Engineer: The target is a Bacillota protein containing a flagellar motor switch FliG C-terminal domain: MPKYRQDDEQISDGVNLLISILVRYPEIGTINFDPRQDSLKMTFLLSSIPSPQEFAALEQVMLNSVLAYHMLEGVSVTTAEIQLNKYDQVAMVTILRDVHTLSKGEIALMITLLRERLKDRLITDHNEAMLEEDLLIQEELIDNMLQSMKQKEIVQSLIGIREDGRVLVFNK

The starting design is a 65-residue minibinder: RIQKAKLEDSDDEFQLGLDEDTDRIVVFDAETGEQLEPYEVDPSGGEISKAMKQILRVTIKEQQQ

Predicted starting complex, target first:
């Protein structure tokens, strides 16, 4: 099984971004980067299916918060979509955003809202062993990588997943 | 035995599967069918991967109907 190696000469900014996000936010199940759409898709796993009313309220809060966050920056959000898929008694919430307007603060906001609205329904891993300083370092890495991806064209498609608590990122 | 699962919201670039012998999630290039190898970082956890494996099992069962 391949492992992240610090002595690798070059690991792409996209791979490092997905790693940093998944390490920082144990709430996220998977992340996909699509270079053709310049989009990032984050999925979240729920232990039960929210009612249509609960999902509609979540969707409204999430979309309004994303738009409000960027209205103060004077930035026009290109893509912001949320959907729900059901799998027996488990559900998946997917949030799609354009990388061009995505920020580290927005990611933190989305995670906070999901935790507040979904509470115990949101299936999460743990990063309780990480010190507050380590979390801030990861947030700065996310910010740096987002800035880099906005300035460079990343042509690789990427997916990040979790396997037994490990973070795995694949490119093609 | 590896069983591929096409999730409803999956993109066109990657396909997830479940290796039933090892109970491990595997990833394929959806276009070529090639099994991919990851970059790995090992934080503790496991609740998310458990849930994802359940989703994959459900999806695989529905594909077999």
């Amino acid at each position: 099984m391949p492992k992240y190696r610090q002595d690798d000469e070059q690991i792409s900014d996209g791979v490092n971004l997905l790693i940093s996000i998944l390490v920082r936010y144990p709430e996220i199940g998977t992340i996909n980067f699509d270079p053709r759409q310049d989009s990032l898709k984050m999925t979240f796993l729920l232990s039960s299916i929210p009612s249509p009313q609960e999902f509609a309220a979540l969707e409204q809060v999430m979309l309004n918060s994303v738009l409000a966050y960027h209205m103060l920056e004077g930035v026009s959000v290109t893509t912001a979509e949320i959907q729900l898929n059901k799998y027996d008694q488990v559900a998946m919430v997917t949030i799609l955003r354009d990388v061009h307007t995505l920020s580290k603060g927005e990611i933190a906001l989305m995670i906070t809202l999901l935790r507040e609205r979904l509470k115990d329904r949101l299936i999460t891993d743990h990063n309780e062993a990480m010190l507050e300083e380590d979390l801030l370092i990861q947030e700065e890495l996310i910010d740096n990588m987002l800035q880099s991806m906005k300035q460079k064209e990343i042509v690789q498609s990427l997916i990040g997943i979790r396997e037994d608590g490990r973070v795995l990122v694949f490119n093609k | 035995r590896i069983q591929k699962a096409k999730l409803e919201d999956s993109d066109d670039e990657f396909q997830l599967g479940l290796d039933e012998d090892t109970d491990r999630i595997v990833v394929f290039d959806a276009e070529t069918g090639e099994q991919l190898e990851p970059y790995e970082v090992d934080p503790s956890g496991g609740e998310i991967s458990k849930a994802m494996k359940q989703i994959l099992r459900v999806t695989i069962k529905e594909q077999q109907q």

How does it sit?

Analyst: All structures and binding outcomes here are computer predictions, not measurements. The binder's fourth strand pairs with target Val167 and Val169, and its Phe14 rests across the target strands carrying Ile159 and Phe170. Its helix sets Ile48 against target Gly29, Ile123 and Arg162, while an early loop runs past target Asn32 and Tyr87.

Engineer: With that baseline, what does the first round show for isoleucine in place of the binder's Asp9 and glutamate in place of its Phe14?

Analyst: Predicted binding is greatly reduced, and no reliable pose emerges. Putting charge where a ring covered target Ile159 and Phe170 is plausibly costly, though Asp9 also hydrogen-bonded to target Thr94.

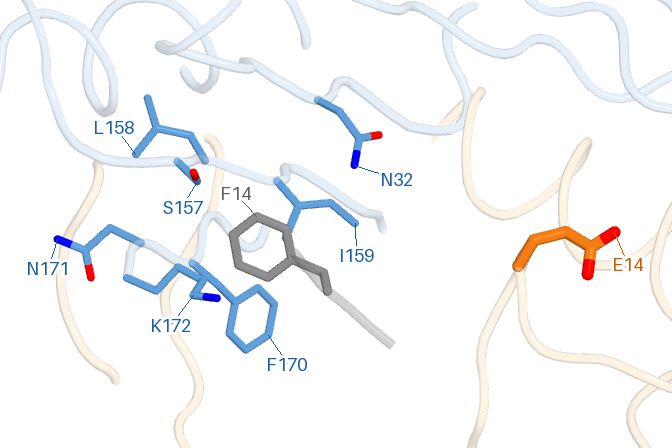
Glutamate (orange) in place of Phe14 (gray), overlaid on the earlier pose, with target residues including Ile159 and Phe170 in blue. In every panel, a dashed line is a polar contact in that particular model; a bond that most other predictions lack is treated as absent in the text.

Engineer: And phenylalanine in place of Glu8, with glycine in place of Ala51?

Analyst: Predicted binding is essentially unchanged, so the baseline stays. The loop trades a backbone bond to target Tyr87 for packing against target Met92, while glycine in the helix only grazes target Leu45. The effects may cancel.

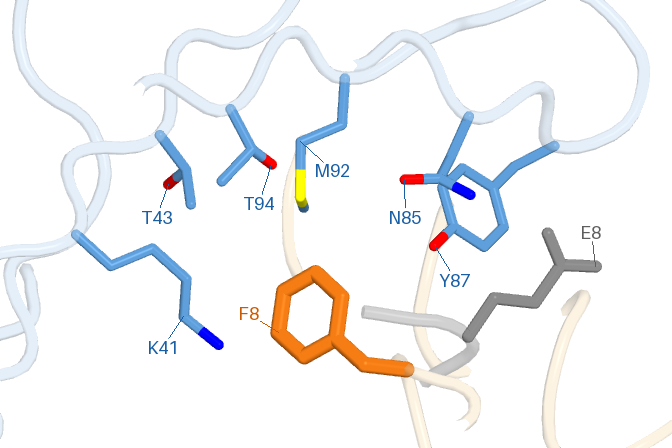
Phenylalanine in place of Glu8, near target Tyr87 and Met92.

Engineer: Valine in place of Phe14, and arginine in place of Gly46?

Analyst: This is a poorer predicted binder, with no dependable placement. Valine may be too small to replace the ring, and arginine may strain the loop where glycine's backbone bonded to target Asp125.

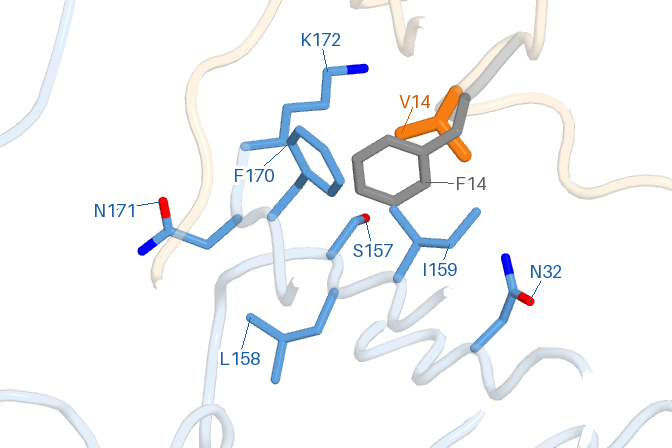
Valine in place of Phe14, near target Ile159 and Phe170.

Engineer: Serine in place of Asp9, and leucine in place of Asp42?

Analyst: Predicted binding is improved, and both mutations enter the baseline. Serine keeps the backbone bond to target Lys41, while leucine, on the fourth strand, meets target Val23 instead of Arg166. Nonpolar contact or reduced negative charge could be responsible.

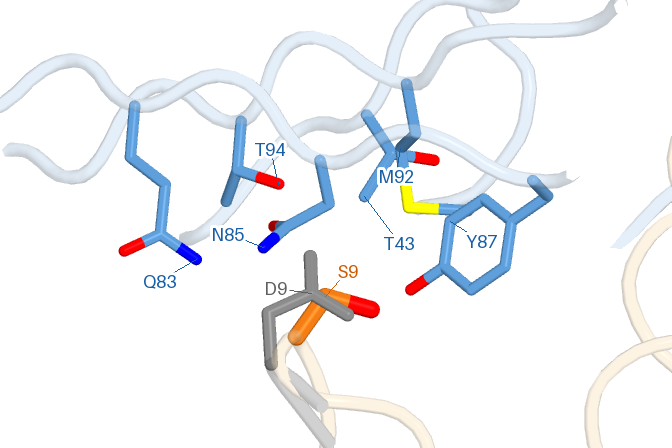
Serine in place of Asp9, near target Tyr87 and Thr94.

Engineer: Threonine in place of Asp11, and tryptophan in place of Ile48?

Analyst: Together they are expected to hurt. The loop loses its hydrogen bond to target Asn32. Tryptophan reaches target Thr30 and Leu45 but leaves Ile123, suggesting that its bulk shifts the helix.

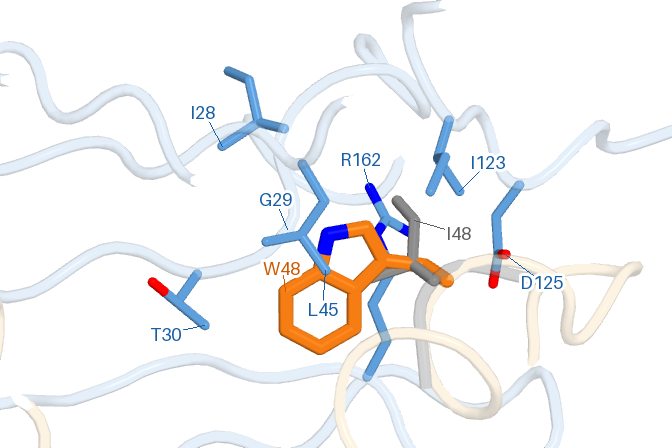
Tryptophan in place of Ile48, near target Thr30, Leu45 and Ile123.

Engineer: What about leucine in place of Ser9, with alanine in place of Ser44?

Analyst: That is a much poorer predicted binder, although leucine gains packing against target Thr30 and Met92. Ser44, in the loop before the helix, hydrogen-bonded to target Asp125 and Gly165. Alanine hardly reaches either, which may outweigh the gain.

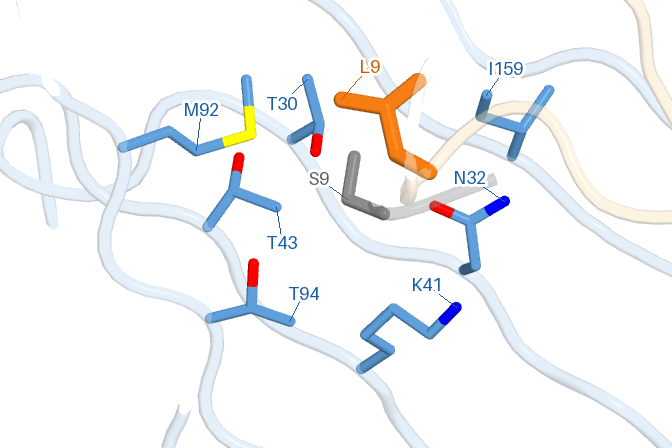
Leucine in place of Ser9, near target Thr30, Thr43 and Met92.

Engineer: Phenylalanine in place of Leu7, and threonine in place of Ile48?

Analyst: Predicted binding is reduced. Position 7 still lies against target Tyr87. Threonine adds a hydrogen bond to target Asp125 but gives up Gly29 and Arg162, so a polar bond may be poor compensation for nonpolar filling.

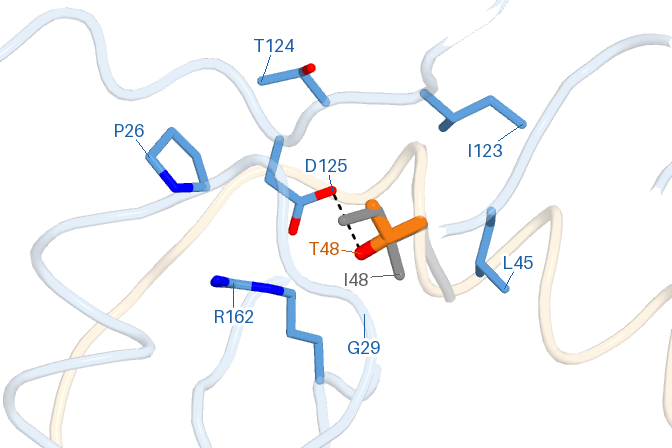
Threonine in place of Ile48, near target Gly29, Asp125 and Arg162.

Engineer: Tryptophan in place of Leu36, and leucine in place of Ser44?

Analyst: These are predicted to be very harmful, leaving no trustworthy pose. Leu36 rested on target Phe170, where tryptophan might not fit, and leucine cannot supply serine's side-chain bond to target Asp125.

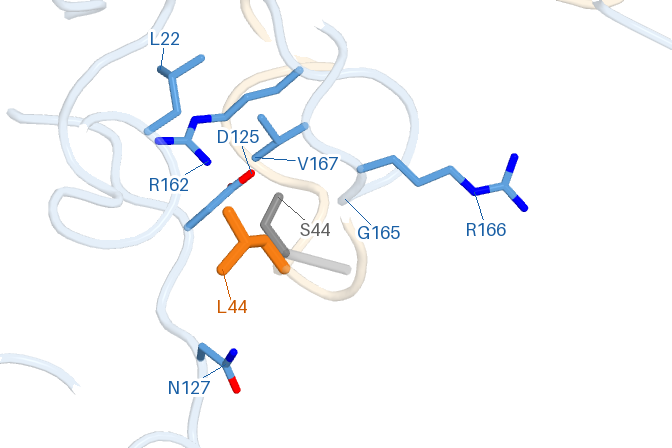
Leucine in place of Ser44, near target Asp125 and Gly165.

Engineer: Histidine in place of Phe14, proline in place of Leu36, and methionine in place of Ile55?

Analyst: The result is expected to be a weaker binder. Proline still touches target Phe170, and methionine broadens the helix's contacts. The smaller, more polar histidine loses target Asn171 and Lys172, making it a plausible cause.

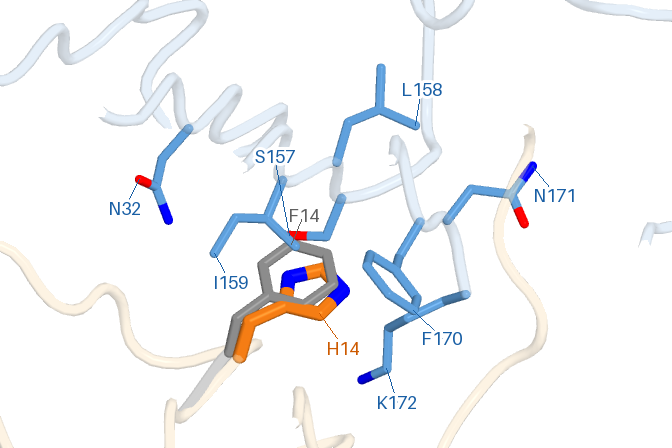
Histidine in place of Phe14, near target Ile159, Asn171 and Lys172.

Engineer: Lysine in place of Ile25, and asparagine in place of Ile48?

Analyst: Predicted binding is sharply reduced. Lysine, on the third strand, loses target Ile161, and asparagine loses target Gly29 and Ile123. Both positions keep their backbone bonds, which points toward lost hydrophobic packing.

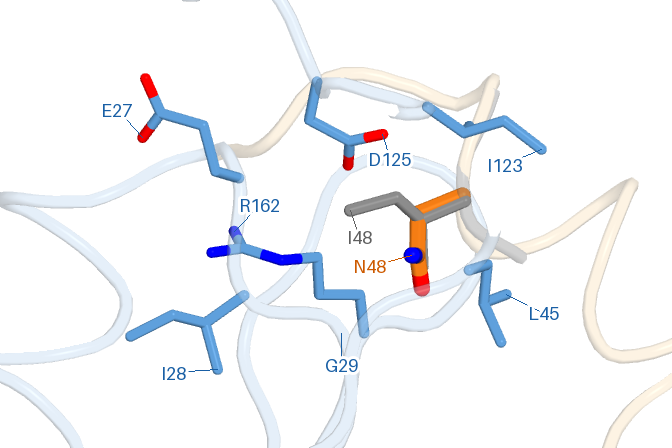
Asparagine in place of Ile48, near target Gly29 and Ile123.

Engineer: Leucine in place of Ser44, now with arginine in place of Ile48?

Analyst: The pair is expected to hurt badly. Neither residue holds a stable contact, where both once bonded to target Asp125. Arginine may also be unwelcome beside the positive charge of target Arg162.

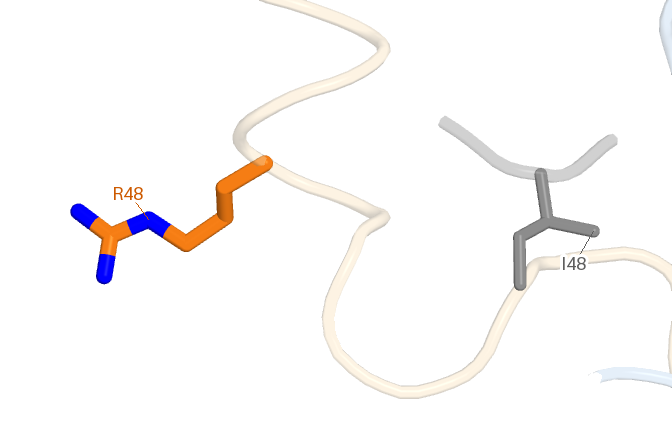
Arginine in place of Ile48, with the earlier binder overlaid on the new pose and no target residue close enough to draw.

Engineer: How about valine in place of Leu7, proline in place of Glu37, and valine in place of Tyr39?

Analyst: They are predicted to be harmless, but are not carried forward. Val7 keeps target Tyr87, and position 37 remains peripheral. Val39 exchanges target Arg5 and Ile11 for Phe170 and Asn171, perhaps an even trade, while preserving the strand pairing.

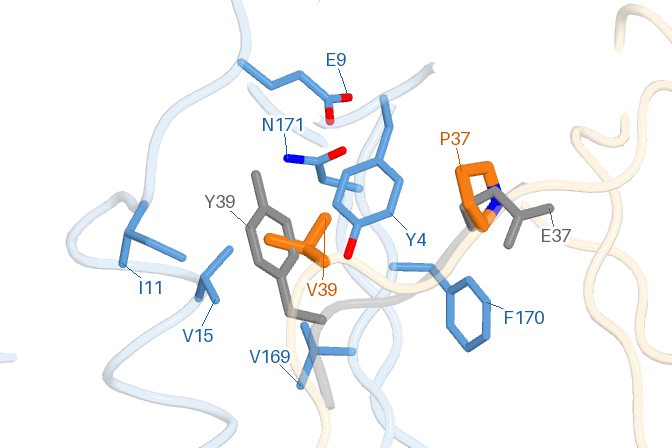
Valine in place of Tyr39 and proline in place of Glu37, near target Val15, Val169 and Phe170.

Engineer: Isoleucine in place of Ser10, and serine in place of Pro43?

Analyst: This is a far better predicted binder and becomes the baseline. Both loop positions previously only brushed the target. Now isoleucine lies against target Met92, and serine bonds backbone to backbone with target Gly165, possibly helped by having the amide hydrogen and flexibility that proline lacks. Either mutation could dominate.

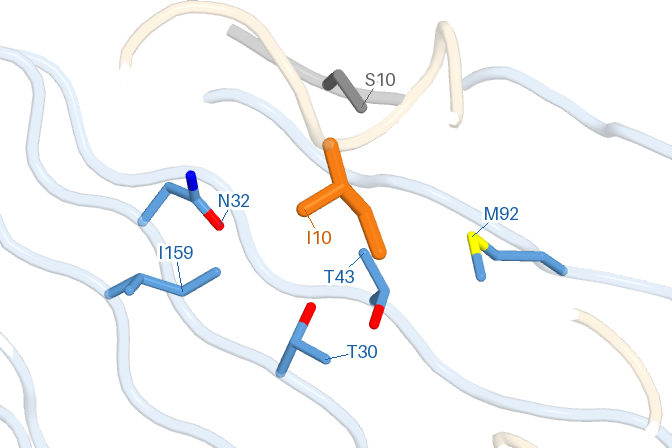
Isoleucine in place of Ser10, near target Thr30 and Met92.

Engineer: Serine in place of Asp11, alanine in place of Glu37, and valine in place of Glu40?

Analyst: The set is predicted to be helpful and joins the baseline. Serine restores a lapsed hydrogen bond to target Asn32, and alanine meets target Arg5. Valine sacrifices a salt bridge with target Arg166 but adds packing against Tyr4. Compact, neutral residues seem to suit these spots collectively.

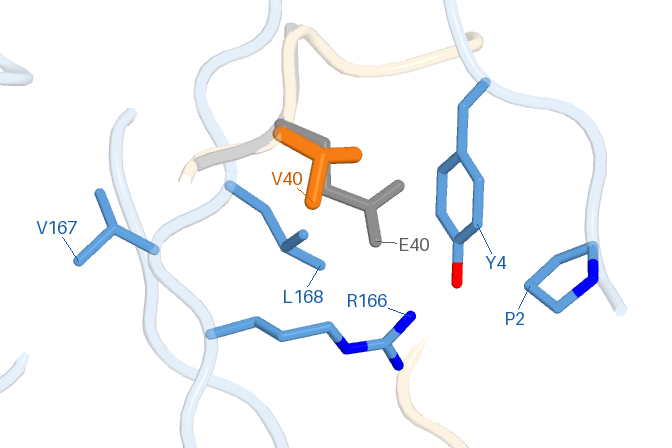
Valine in place of Glu40, near target Tyr4, Arg166 and Leu168.

Engineer: Aspartate in place of Ser11, methionine in place of Asp29, and threonine in place of Glu31?

Analyst: This round gives a poorer predicted binder. Position 11 loses its bond to target Asn32, and position 29 its salt bridge with target Lys172. Either loss could matter, whereas Glu31 had little contact to lose.

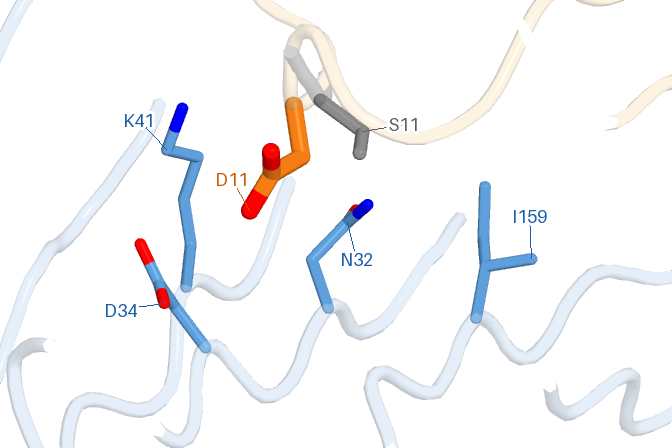
Aspartate in place of Ser11, near target Asn32 and Asp34.

Engineer: Valine in place of Phe14, with threonine in place of Tyr39?

Analyst: A much weaker binder is expected. Of the ring's broad patch, valine retains only target Ile159. Threonine maintains the strand pairing but loses target Arg5 and Ile11. Reduced coverage at both sites is a likely explanation.

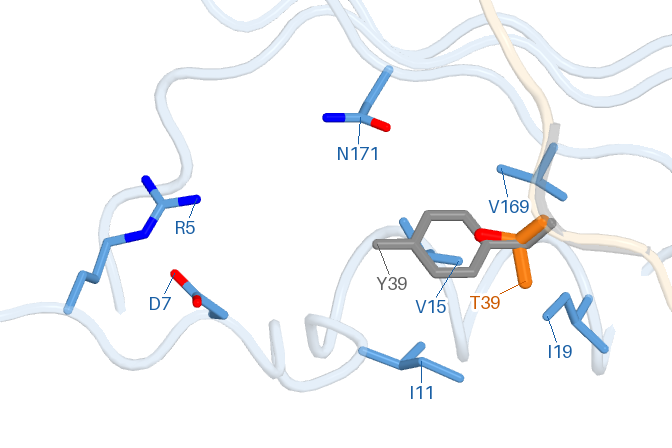
Threonine in place of Tyr39, near target Arg5, Ile11 and Val15.

Engineer: Tyrosine in place of Ser9, serine in place of Phe14, and methionine in place of Ile48?

Analyst: Predicted binding is heavily reduced. Tyrosine swaps a hydrogen bond to target Tyr87 for packing against Gln83 and Asn85, and methionine keeps all of isoleucine's partners. Ser14 touches only target Ile159, so the missing ring is the leading suspect.

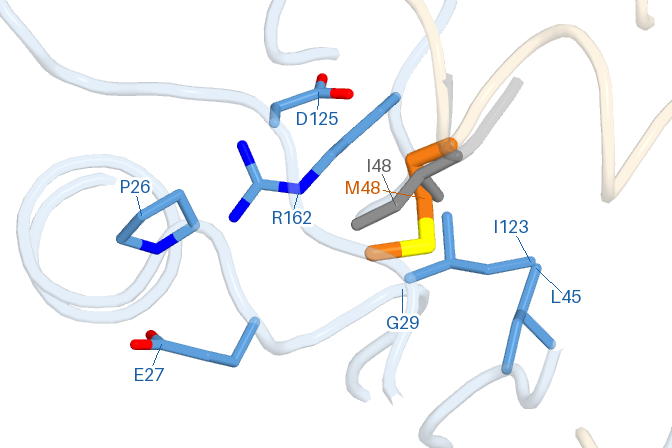
Methionine in place of Ile48, near target Gly29, Ile123 and Arg162.

Engineer: Threonine in place of Gly46, and alanine in place of Glu47?

Analyst: Predicted binding is about the same, and the baseline stands. Threonine trades a backbone bond to target Asp125 for contact with Asp164. Alanine, at the helix's start, keeps its own backbone bond to target Asp125, which needs no glutamate side chain.

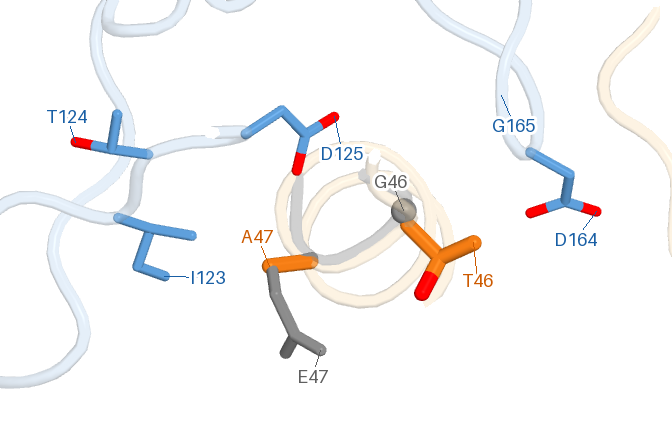
Alanine in place of Glu47 and threonine in place of Gly46, near target Asp125 and Asp164.

Engineer: Phenylalanine in place of Ile10, and tryptophan in place of both Pro38 and Tyr39?

Analyst: These are expected to hurt severely. Proline fitted against target Tyr4, Leu168 and Phe170 and bonded to Arg5's backbone, whereas Trp38 merely skims the surface. Trp39 loses target Arg5 and Val15, and Phe10 leaves target Met92 for other neighbours. The rings may be too bulky together.

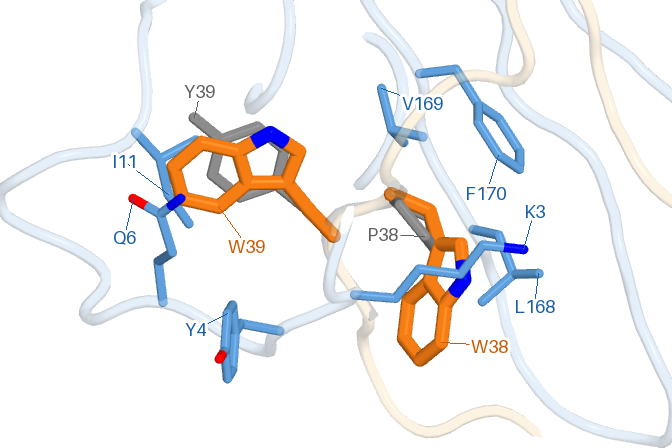
Tryptophan in place of both Tyr39 and Pro38, near target Tyr4, Ile11 and Phe170.

Engineer: Which design comes out best overall?

Analyst: The one carrying Ser9, Ile10, Ser11, Ala37, Val40, Leu42 and Ser43, a far better predicted binder than the start: RIQKAKLESISDEFQLGLDEDTDRIVVFDAETGEQLAPYVVLSSGGEISKAMKQILRVTIKEQQQ

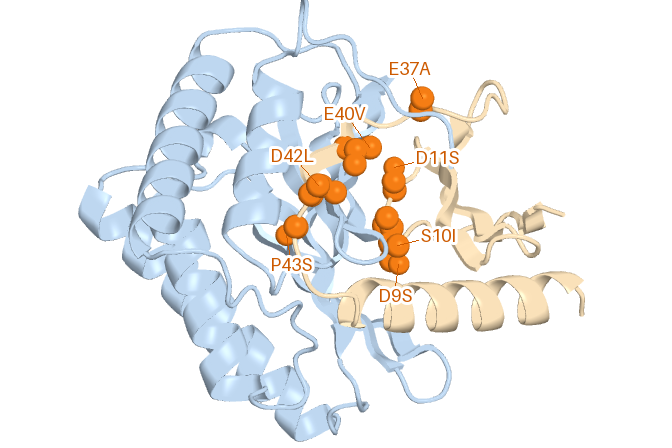
The final complex, with the target pale blue, the binder pale orange and side chains that differ from the start as orange spheres.

Engineer: So what does this target want from a binder?

Analyst: Mutations come in groups here, so individual roles are inferred. The predictions favor a strand paired with target Val167 and Val169, flanked by hydrophobic anchors: the binder's Phe14 ring over target Ile159 and Phe170, and its medium-sized, aliphatic Ile48 against target Gly29 and Ile123.

Elsewhere on the binder, they favor modest nonpolar side chains at 10, 25, 37, 38, 40 and 42, small polar serines at 9, 11, 43 and 44, and an acidic residue at 29 facing target Lys172. Binder positions 7, 8 and 47 look more forgiving, and 39 accepts valine in one combination.

They disfavor shrinking or charging the binder's Phe14, putting polar or very bulky residues at 48, removing the hydroxyl at 44, and crowding 36, 38 and 39 with tryptophan.